The starting design is a 76-residue minibinder modelled against an IrrE N-terminal-like domain-containing protein.

Target sequence: MDNVLQWLMNYCLDNDIGVVYKNDLPPTAPSDSWCNPKLVIFNGNYYKPNEKPFMLAHEIGHVIEGNPEFYHLAYLGREKGEFSANRFAINLLRIYCSENDIHYSTYYDFAKAFAIPKQQYYVLDFVFNSRPNPISYRPQ

Starting binder sequence: QSIRDYLPPPVREIAFSILRSGLKLRLEQDGDKLKIIDKDNNQSAEIDLTLPDSEILSRAAAFIERVKAEERRRRQ

The binder's first strand pairs with a target strand, with binder Leu27 and Gln29 forming backbone hydrogen bonds to target Tyr21 and Asn23. The binder's N-terminal loop and first helix cover a largely nonpolar patch that includes target Val20, Trp34, Pro37, Leu39 and Ile41, while binder Lys24 forms a salt bridge with Asp14 on a target helix. All structures and outcomes here are computed, and none is confirmed by experiment. Each trial replaces binder residues in the working design, the best one so far, and is judged against it.

Trial 1 changes Gln1 to Ser at the tip of the N-terminal loop, where the glutamine has no lasting contact with the target. It would seem that the replacement leaves predicted affinity about where it was. Serine also stays clear of the target, which probably explains the indifference. The starting design remains the working design.

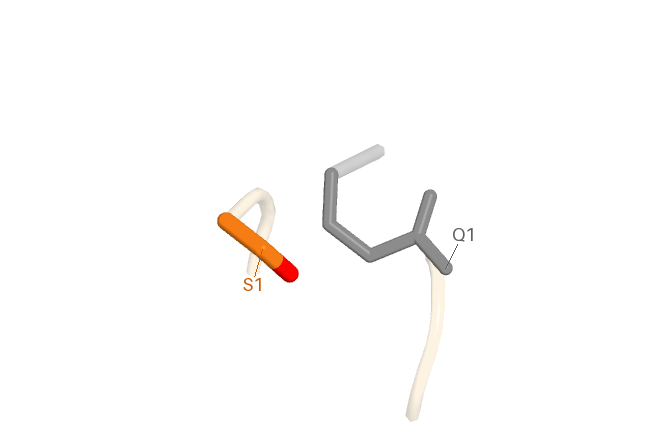
Gln1 to Ser is overlaid with no target residue near enough to draw; close-ups show the old side chain in gray, the new in orange and target residues in blue. Throughout, dashed lines are the polar contacts of just the one model drawn; some don't hold up in repeat predictions, and the text doesn't count them.

Trial 2 changes Gln29 to Asn in the first strand. Besides its backbone pairing, the glutamine hydrogen bonds to target Lys22. After this replacement, the binder is predicted to bind much as before. Asparagine preserves these bonds and rests against Lys22, so a shorter neutral amide appears to do the same job. The replacement is not carried forward.

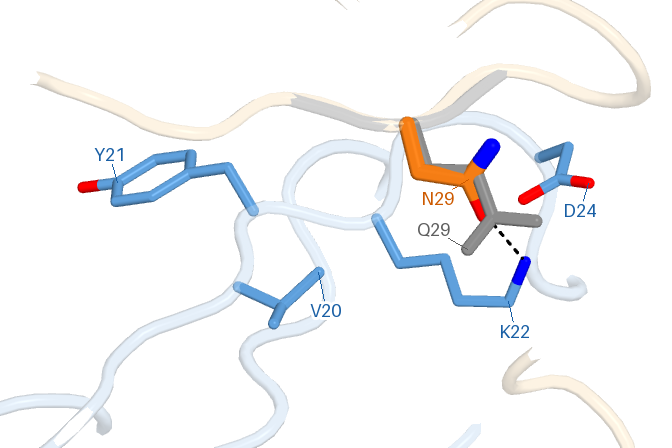
Gln29 to Asn is shown with target Val20, Tyr21, Lys22 and Asp24.

Trial 3 combines Leu7 to Val, Phe16 to Ile and Gln29 to Met. From the loop, Leu7 touches target Val20 and Ile41; from the first helix, Phe16 touches target Pro37 and Leu39; and Gln29 bonds to target Lys22. With these replacements introduced, predicted affinity falls. On the target, valine trades Val20 for Trp34, isoleucine loses Leu39, and methionine keeps the strand pairing but not the Lys22 hydrogen bond. Any of these losses could contribute, and the set is dropped.

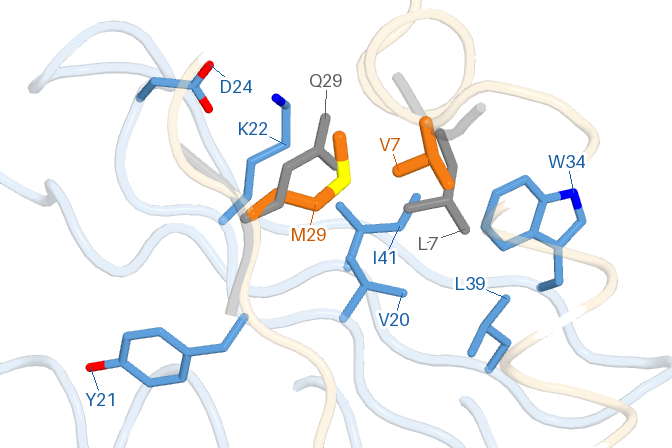
Gln29 to Met and Leu7 to Val are shown with target Val20, Lys22, Trp34 and Ile41.

Trial 4 changes Arg26 to Leu in the first strand, where the arginine lies against target Met9. Once this variant is adopted, the modelled binder holds the target more loosely. Leucine retains Met9 and adds target Val19, although binder Leu19 loses target Leu13. The contacts offer no clear explanation, and arginine stays.

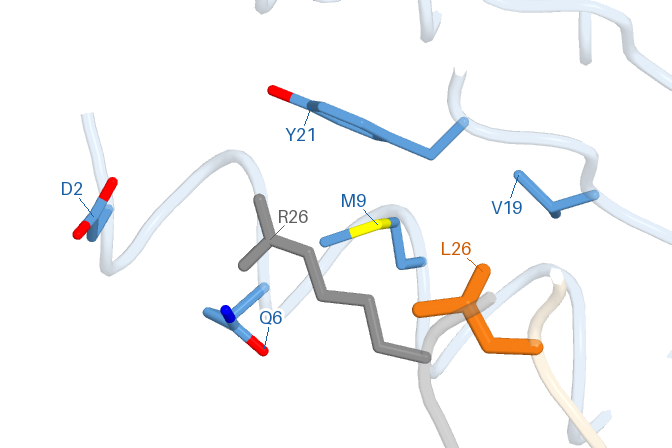
Arg26 to Leu is shown with target Gln6, Met9, Val19 and Tyr21.

Trial 5 changes Gln29 to Glu, putting a charge on the side chain that hydrogen bonds to target Lys22. If this replacement is made, the binder is expected to bind worse. Glutamate keeps the backbone pairing and forms a salt bridge with Lys22, but it also sits near target Asp24. Repulsion between the acids may outweigh the new bridge, and glutamine is retained.

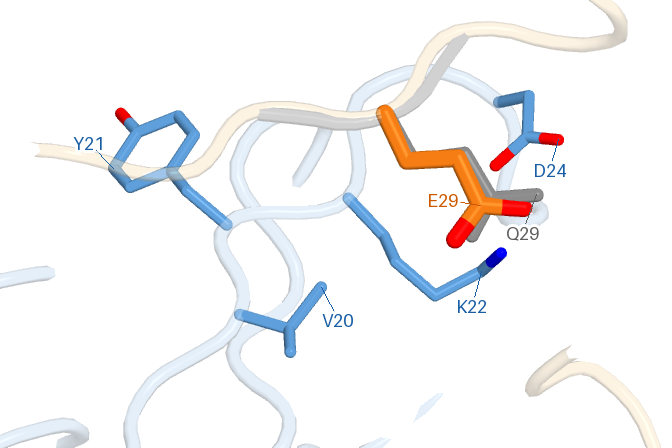
Gln29 to Glu is shown with target Tyr21, Lys22 and Asp24.

Trial 6 alters the first strand with Leu25 to Pro, Gln29 to His and Asp30 to Ser. Leu25 only grazes target Leu13, Gln29 pairs with the target strand, and Asp30 meets target Asn23. The binder with these replacements is predicted to fall far short of the working design, and the set is rejected. No reliable pose emerges from which to read contacts. Proline lacks a backbone hydrogen bond donor and could distort the strand, but its effect is not isolated.

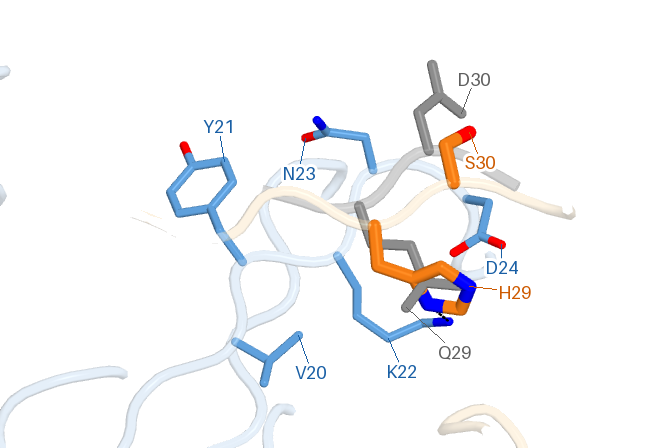
Gln29 to His and Asp30 to Ser are shown with target Tyr21, Lys22, Asn23 and Asp24.

Trial 7 combines Ile3 to Leu, Tyr6 to Phe and Asp30 to Glu. In the N-terminal loop, Ile3 touches target Asp32 and Ile41, while Tyr6 touches target Leu25 and bonds through its backbone to target Lys22; Asp30 meets target Asn23. It would seem that the combination leaves predicted affinity lower. Leucine shifts to target Leu25 and Pro26, phenylalanine touches Lys22 without the backbone bond, and glutamate stays on Asn23. A less favorable seating of the loop may be responsible, and none is kept.

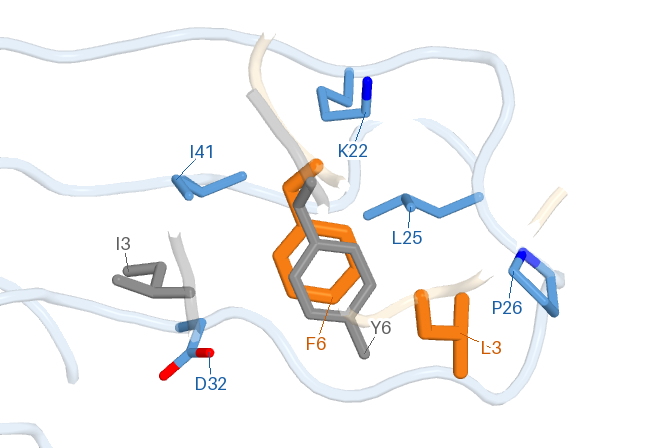
Ile3 to Leu and Tyr6 to Phe are overlaid beside target Lys22, Leu25, Pro26, Asp32 and Ile41.

Trial 8 changes Gln29 to Asp, again at the hydrogen bond to target Lys22. After this replacement, the binder is predicted to bind more loosely, so glutamine stays. Like glutamate, aspartate bridges to Lys22 while approaching target Asp24, and binder Glu28 loses its hydrogen bond to target Asn23. Since the similarly sized asparagine is tolerated, charge is a likelier cause than length.

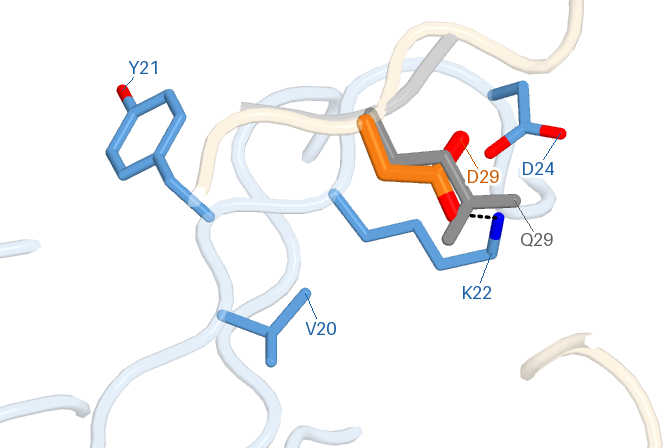
Gln29 to Asp is shown with target Tyr21, Lys22 and Asp24.

Trial 9 changes Leu7 to Gln, where the leucine sits against target Val20 and Ile41. With glutamine introduced, predicted affinity falls sharply, and the replacement is rejected. The binder can no longer be placed with confidence. A polar amide would probably give up its bonds to water on this nonpolar patch without finding partners in return.

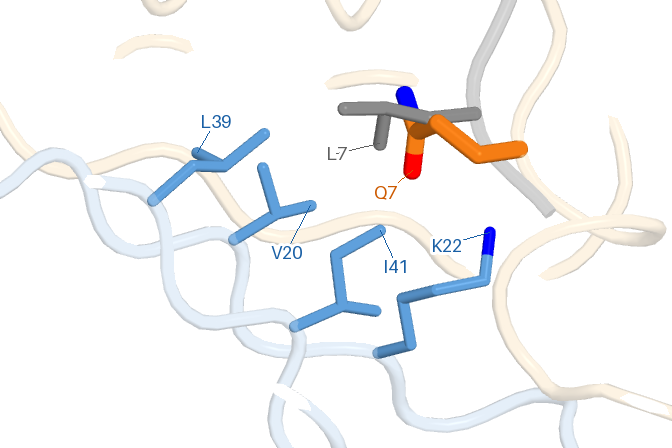
Leu7 to Gln is shown with target Val20, Lys22, Leu39 and Ile41.

Trial 10 changes Leu19 to Tyr in the first helix, where the leucine touches target Leu13, Asp16, Ile17 and Gly18. Once this variant is adopted, the modelled binder holds the target far more loosely. Tyrosine keeps only Asp16 and Ile17, and the bond from binder Glu28 to target Asn23 disappears. The ring may be too bulky to settle near Gly18, and leucine stays.

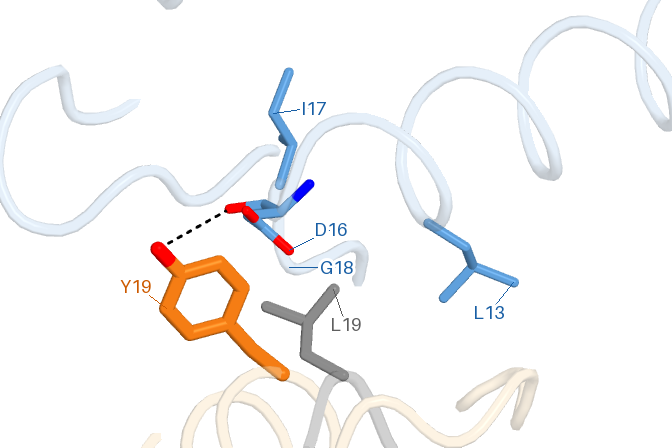
Leu19 to Tyr is shown with target Leu13, Asp16, Ile17 and Gly18.

Trial 11 changes Leu25 to Ile in the first strand, at a position that only brushes target Leu13. If this replacement is made, the binder is expected to bind better. Isoleucine's own contact is just as faint, but binder Lys24 and Arg26 now reach Leu13, and binder Leu19 moves from target Leu13 and Asp16 toward Pro37. Beta-branched residues suit strands, so the benefit may come indirectly from a better-seated strand. This variant becomes the working design.

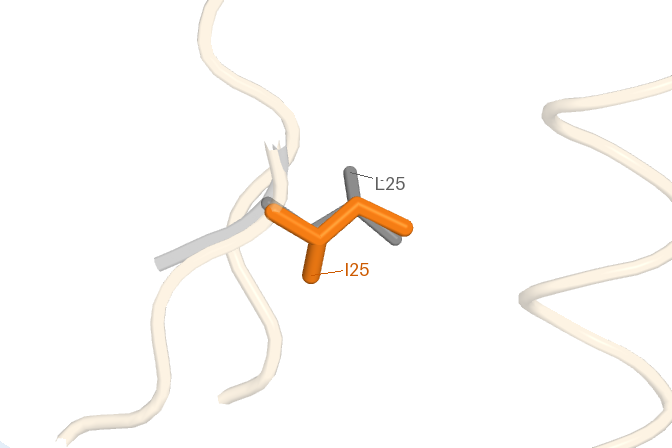
Leu25 to Ile is overlaid, with no target residue near enough to draw.

Trial 12 combines Ile3 to Gln, Tyr6 to Phe and Leu19 to Phe. In the working design, Ile3 touches target Leu25, Ser31, Asp32 and Ile41; Tyr6 meets target Lys22, Leu25 and Pro26; and Leu19 touches target Ile17, Gly18 and Pro37. The binder with these replacements is predicted to underperform the working design. Gln3 reaches only target Pro30 and Asp32, Phe6 loses target Pro26, and Phe19 moves to target Pro37 and Lys38. Salt bridges from binder Arg4 and Lys24 also vanish. The result fits a poor tolerance of rings at position 19 without proving it, and the set is dropped.

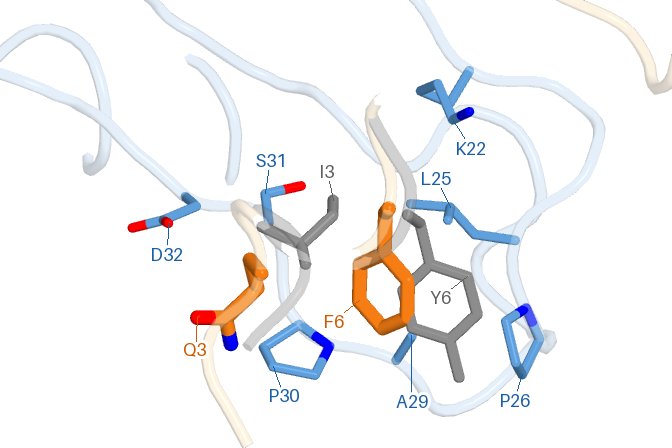
Ile3 to Gln and Tyr6 to Phe are shown with target Lys22, Leu25, Pro26, Pro30 and Asp32.

Trial 13 combines Ile3 to Val, Leu19 to Ile and Ile36 to Val. Ile3 lies by target Asp32 and Ile41, Leu19 lies by target Gly18 and Pro37, and Ile36, in the second strand, has no persistent target contact. It would seem that these replacements leave predicted affinity about unchanged. Val3 and Ile19 keep those partners, and Val36 remains out of contact. Similar aliphatic side chains appear to serve equally well, and the working design stands.

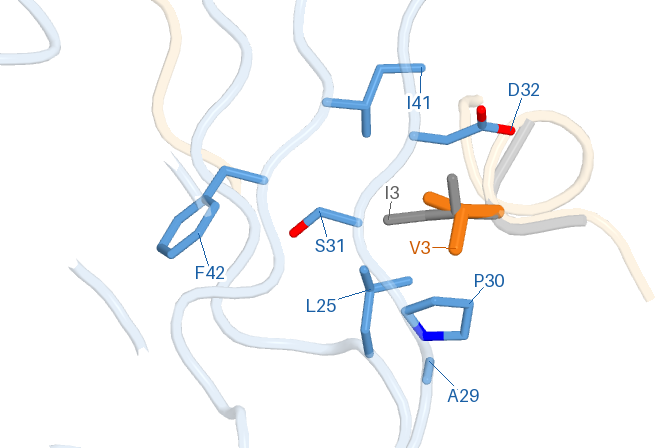
Ile3 to Val is shown with target Leu25, Pro30, Asp32 and Ile41.

Trial 14 combines Leu7 to Trp, Lys24 to His and Arg26 to Met. Leu7 now touches target Val20, Trp34 and Ile41; Lys24 touches target Leu13 and bridges to Asp14; and Arg26 lies along target Met9, Leu13 and Val19. After these replacements, the binder is predicted to bind far more loosely, and they are discarded. The pose is too uncertain to interpret. Tryptophan may overfill the leucine's site, but the removal of positive charges could also matter.

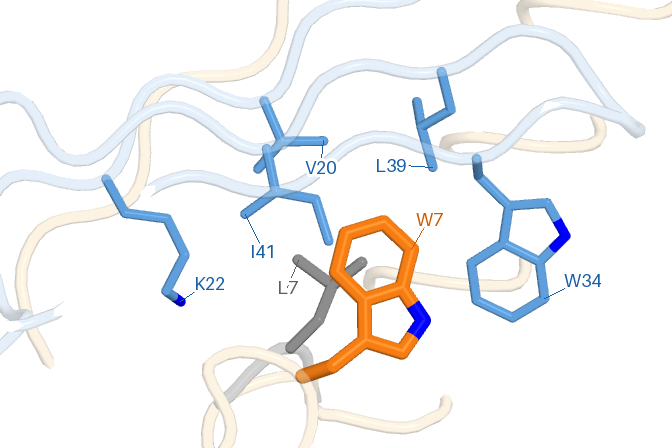
Leu7 to Trp is shown with target Val20, Trp34, Leu39 and Ile41.

Trial 15 combines Phe16 to Leu, Leu19 to Tyr and Gly31 to Trp. Phe16 touches target Pro37, Leu19 touches target Ile17, Gly18 and Pro37, and Gly31, in a loop, makes a backbone bond to target Asp24. With these replacements introduced, predicted affinity drops steeply, and none is kept. Leu16 and Trp31 preserve their positions' contacts, whereas Tyr19 leaves Ile17 and Gly18 and picks up target Asp16 and Lys38. Tyrosine is the leading suspect given trial 10, although the others may contribute.

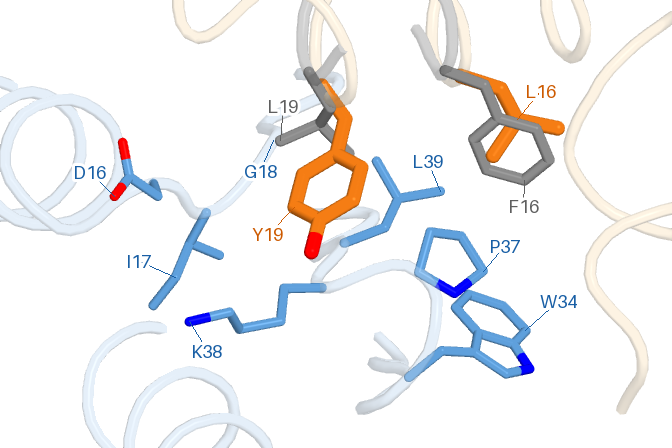
Leu19 to Tyr and Phe16 to Leu are shown with target Asp16, Gly18, Pro37 and Lys38.

Trial 16 combines Tyr6 to Asp, Leu19 to Val and Lys39 to Ser. Tyr6 meets target Lys22, Leu25 and Pro26; Leu19 lies by target Gly18; and Lys39, in a loop, touches target Asn10 and Leu13 and bridges to Asp14. Once this variant is adopted, the modelled binder holds the target about as before. Asp6 makes no stable contact, Val19 touches only target Asp16, and Ser39 just skims target Gln6. New contacts from binder Val11, Phe16 and Ile18 may compensate, though the tie is not clearly explained. The working design is unchanged.

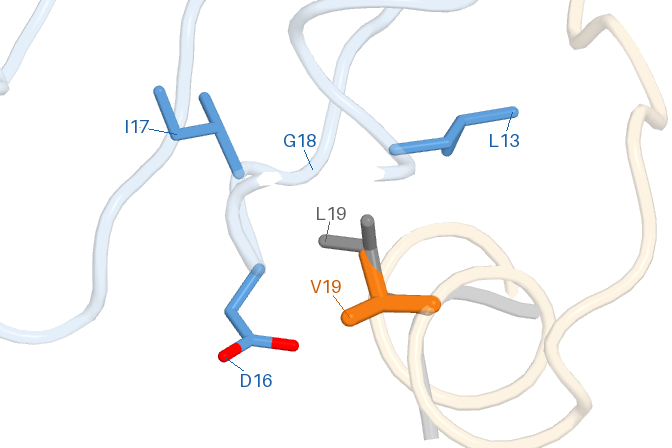
Leu19 to Val is overlaid beside target Leu13, Asp16, Ile17 and Gly18.

Trial 17 changes Leu7 to Ala, shortening the side chain that spans target Val20, Trp34 and Ile41. If this replacement is made, the binder is expected to bind worse. Alanine reaches only Ile41 and probably leaves the patch underfilled. The penalty is milder than with glutamine, suggesting that polarity costs more here than lost volume. Leucine is retained.

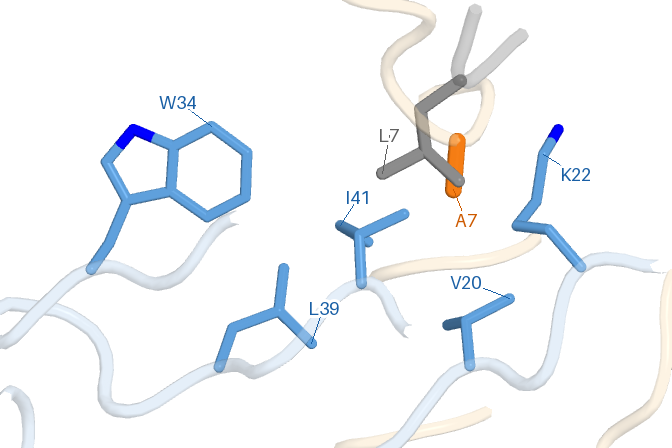
Leu7 to Ala is shown with target Val20, Trp34, Leu39 and Ile41.

Trial 18 combines Ile3 to Pro, Leu23 to Ala and Ser58 to Ala. Ile3 touches target Leu25, Ser31, Asp32 and Ile41, while neither Leu23 in a loop nor Ser58 in the second helix has a regular target contact. The binder with these replacements is predicted to outbind the working design and takes its place. Proline touches only Asp32, and the alanines stay off the target. Binder Tyr6 gains target Ile41 and a hydrogen bond to the backbone of target Pro30, while binder Lys24 exchanges its salt bridge with target Asp14 for a bond to the backbone of target Leu13. Proline may stiffen the loop and alanine may steady the helix, but no replacement can be credited individually.

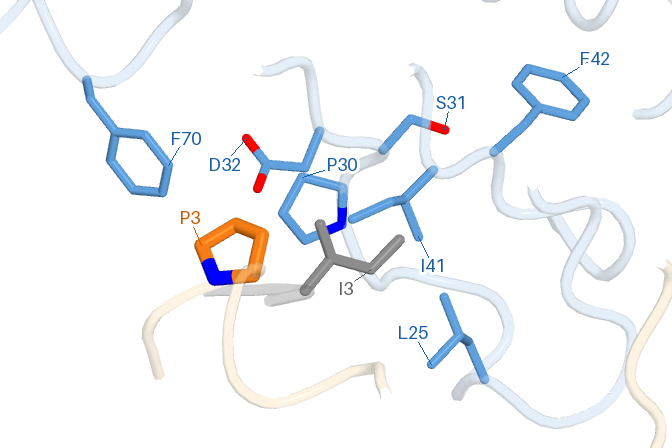
Ile3 to Pro is shown with target Leu25, Pro30, Ser31, Asp32 and Ile41.

Trial 19 combines Pro3 to Phe, Ile25 to Glu and Lys39 to Glu. Pro3 touches target Asp32, Ile25 grazes target Leu13, and Lys39 lies along the target helix and bridges to its Asp14. It would seem that the combination leaves predicted affinity far lower, and it is rejected. Phe3 adds target Ile41, which binder Tyr6 loses along with its bond to target Pro30. Glu25 still only grazes Leu13, and Glu39 abandons Asp14 for target Gln6. Charge reversal near Asp14 and an unsettled strand or loop are all plausible causes.

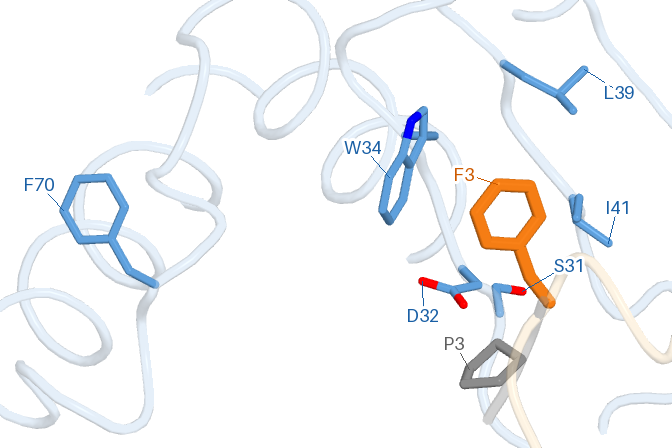
Pro3 to Phe is shown with target Asp32, Trp34, Leu39 and Ile41.

The best design overall comes from trial 18 and carries Ile3 to Pro, Leu23 to Ala, Leu25 to Ile and Ser58 to Ala. It is predicted to bind far better than the starting design, with a confidently modelled interface.

Final binder sequence: QSPRDYLPPPVREIAFSILRSGAKIRLEQDGDKLKIIDKDNNQSAEIDLTLPDSEILARAAAFIERVKAEERRRRQ

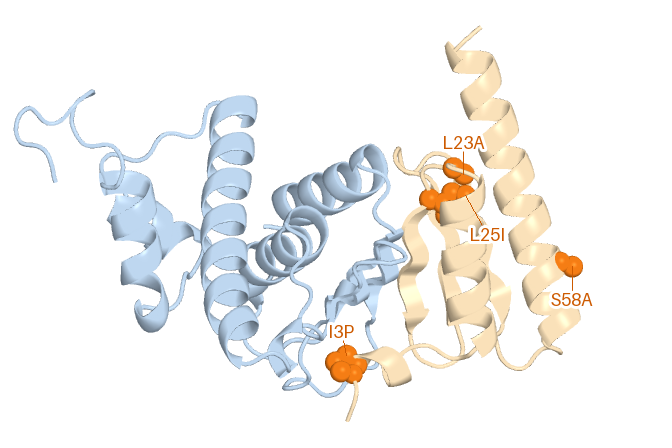
The final complex has the target in pale blue, the binder in pale orange and side chains that differ from the start as orange spheres.

The predictions favor a binder that pairs its backbone with the target strand from Val19 to Asn23 through binder positions 27 and 29. Position 29 suits a neutral amide, glutamine or asparagine, that bonds to target Lys22; acids fare worse, probably because of target Asp24. Isoleucine is preferred to leucine at binder position 25 despite hardly touching the target, and arginine to leucine at position 26.

On the nonpolar patch, the predictions favor leucine at binder position 7, against target Val20, Trp34 and Ile41, and disfavor a polar or very small substitute. Binder position 19 suits an aliphatic side chain near target Gly18 and Pro37, and rings there, especially tyrosine, are best avoided. Binder Phe16 covers target Trp34 and Pro37 in the best design but is never tested alone. Evidence for binder Pro3, Tyr6 and the lysines at 24 and 39 likewise comes only from combinations, one of which tolerates losing both Tyr6 and Lys39. With that caution, the predictions favor keeping this N-terminal loop and placing positive rather than negative charge opposite target Asp14 and Asp16.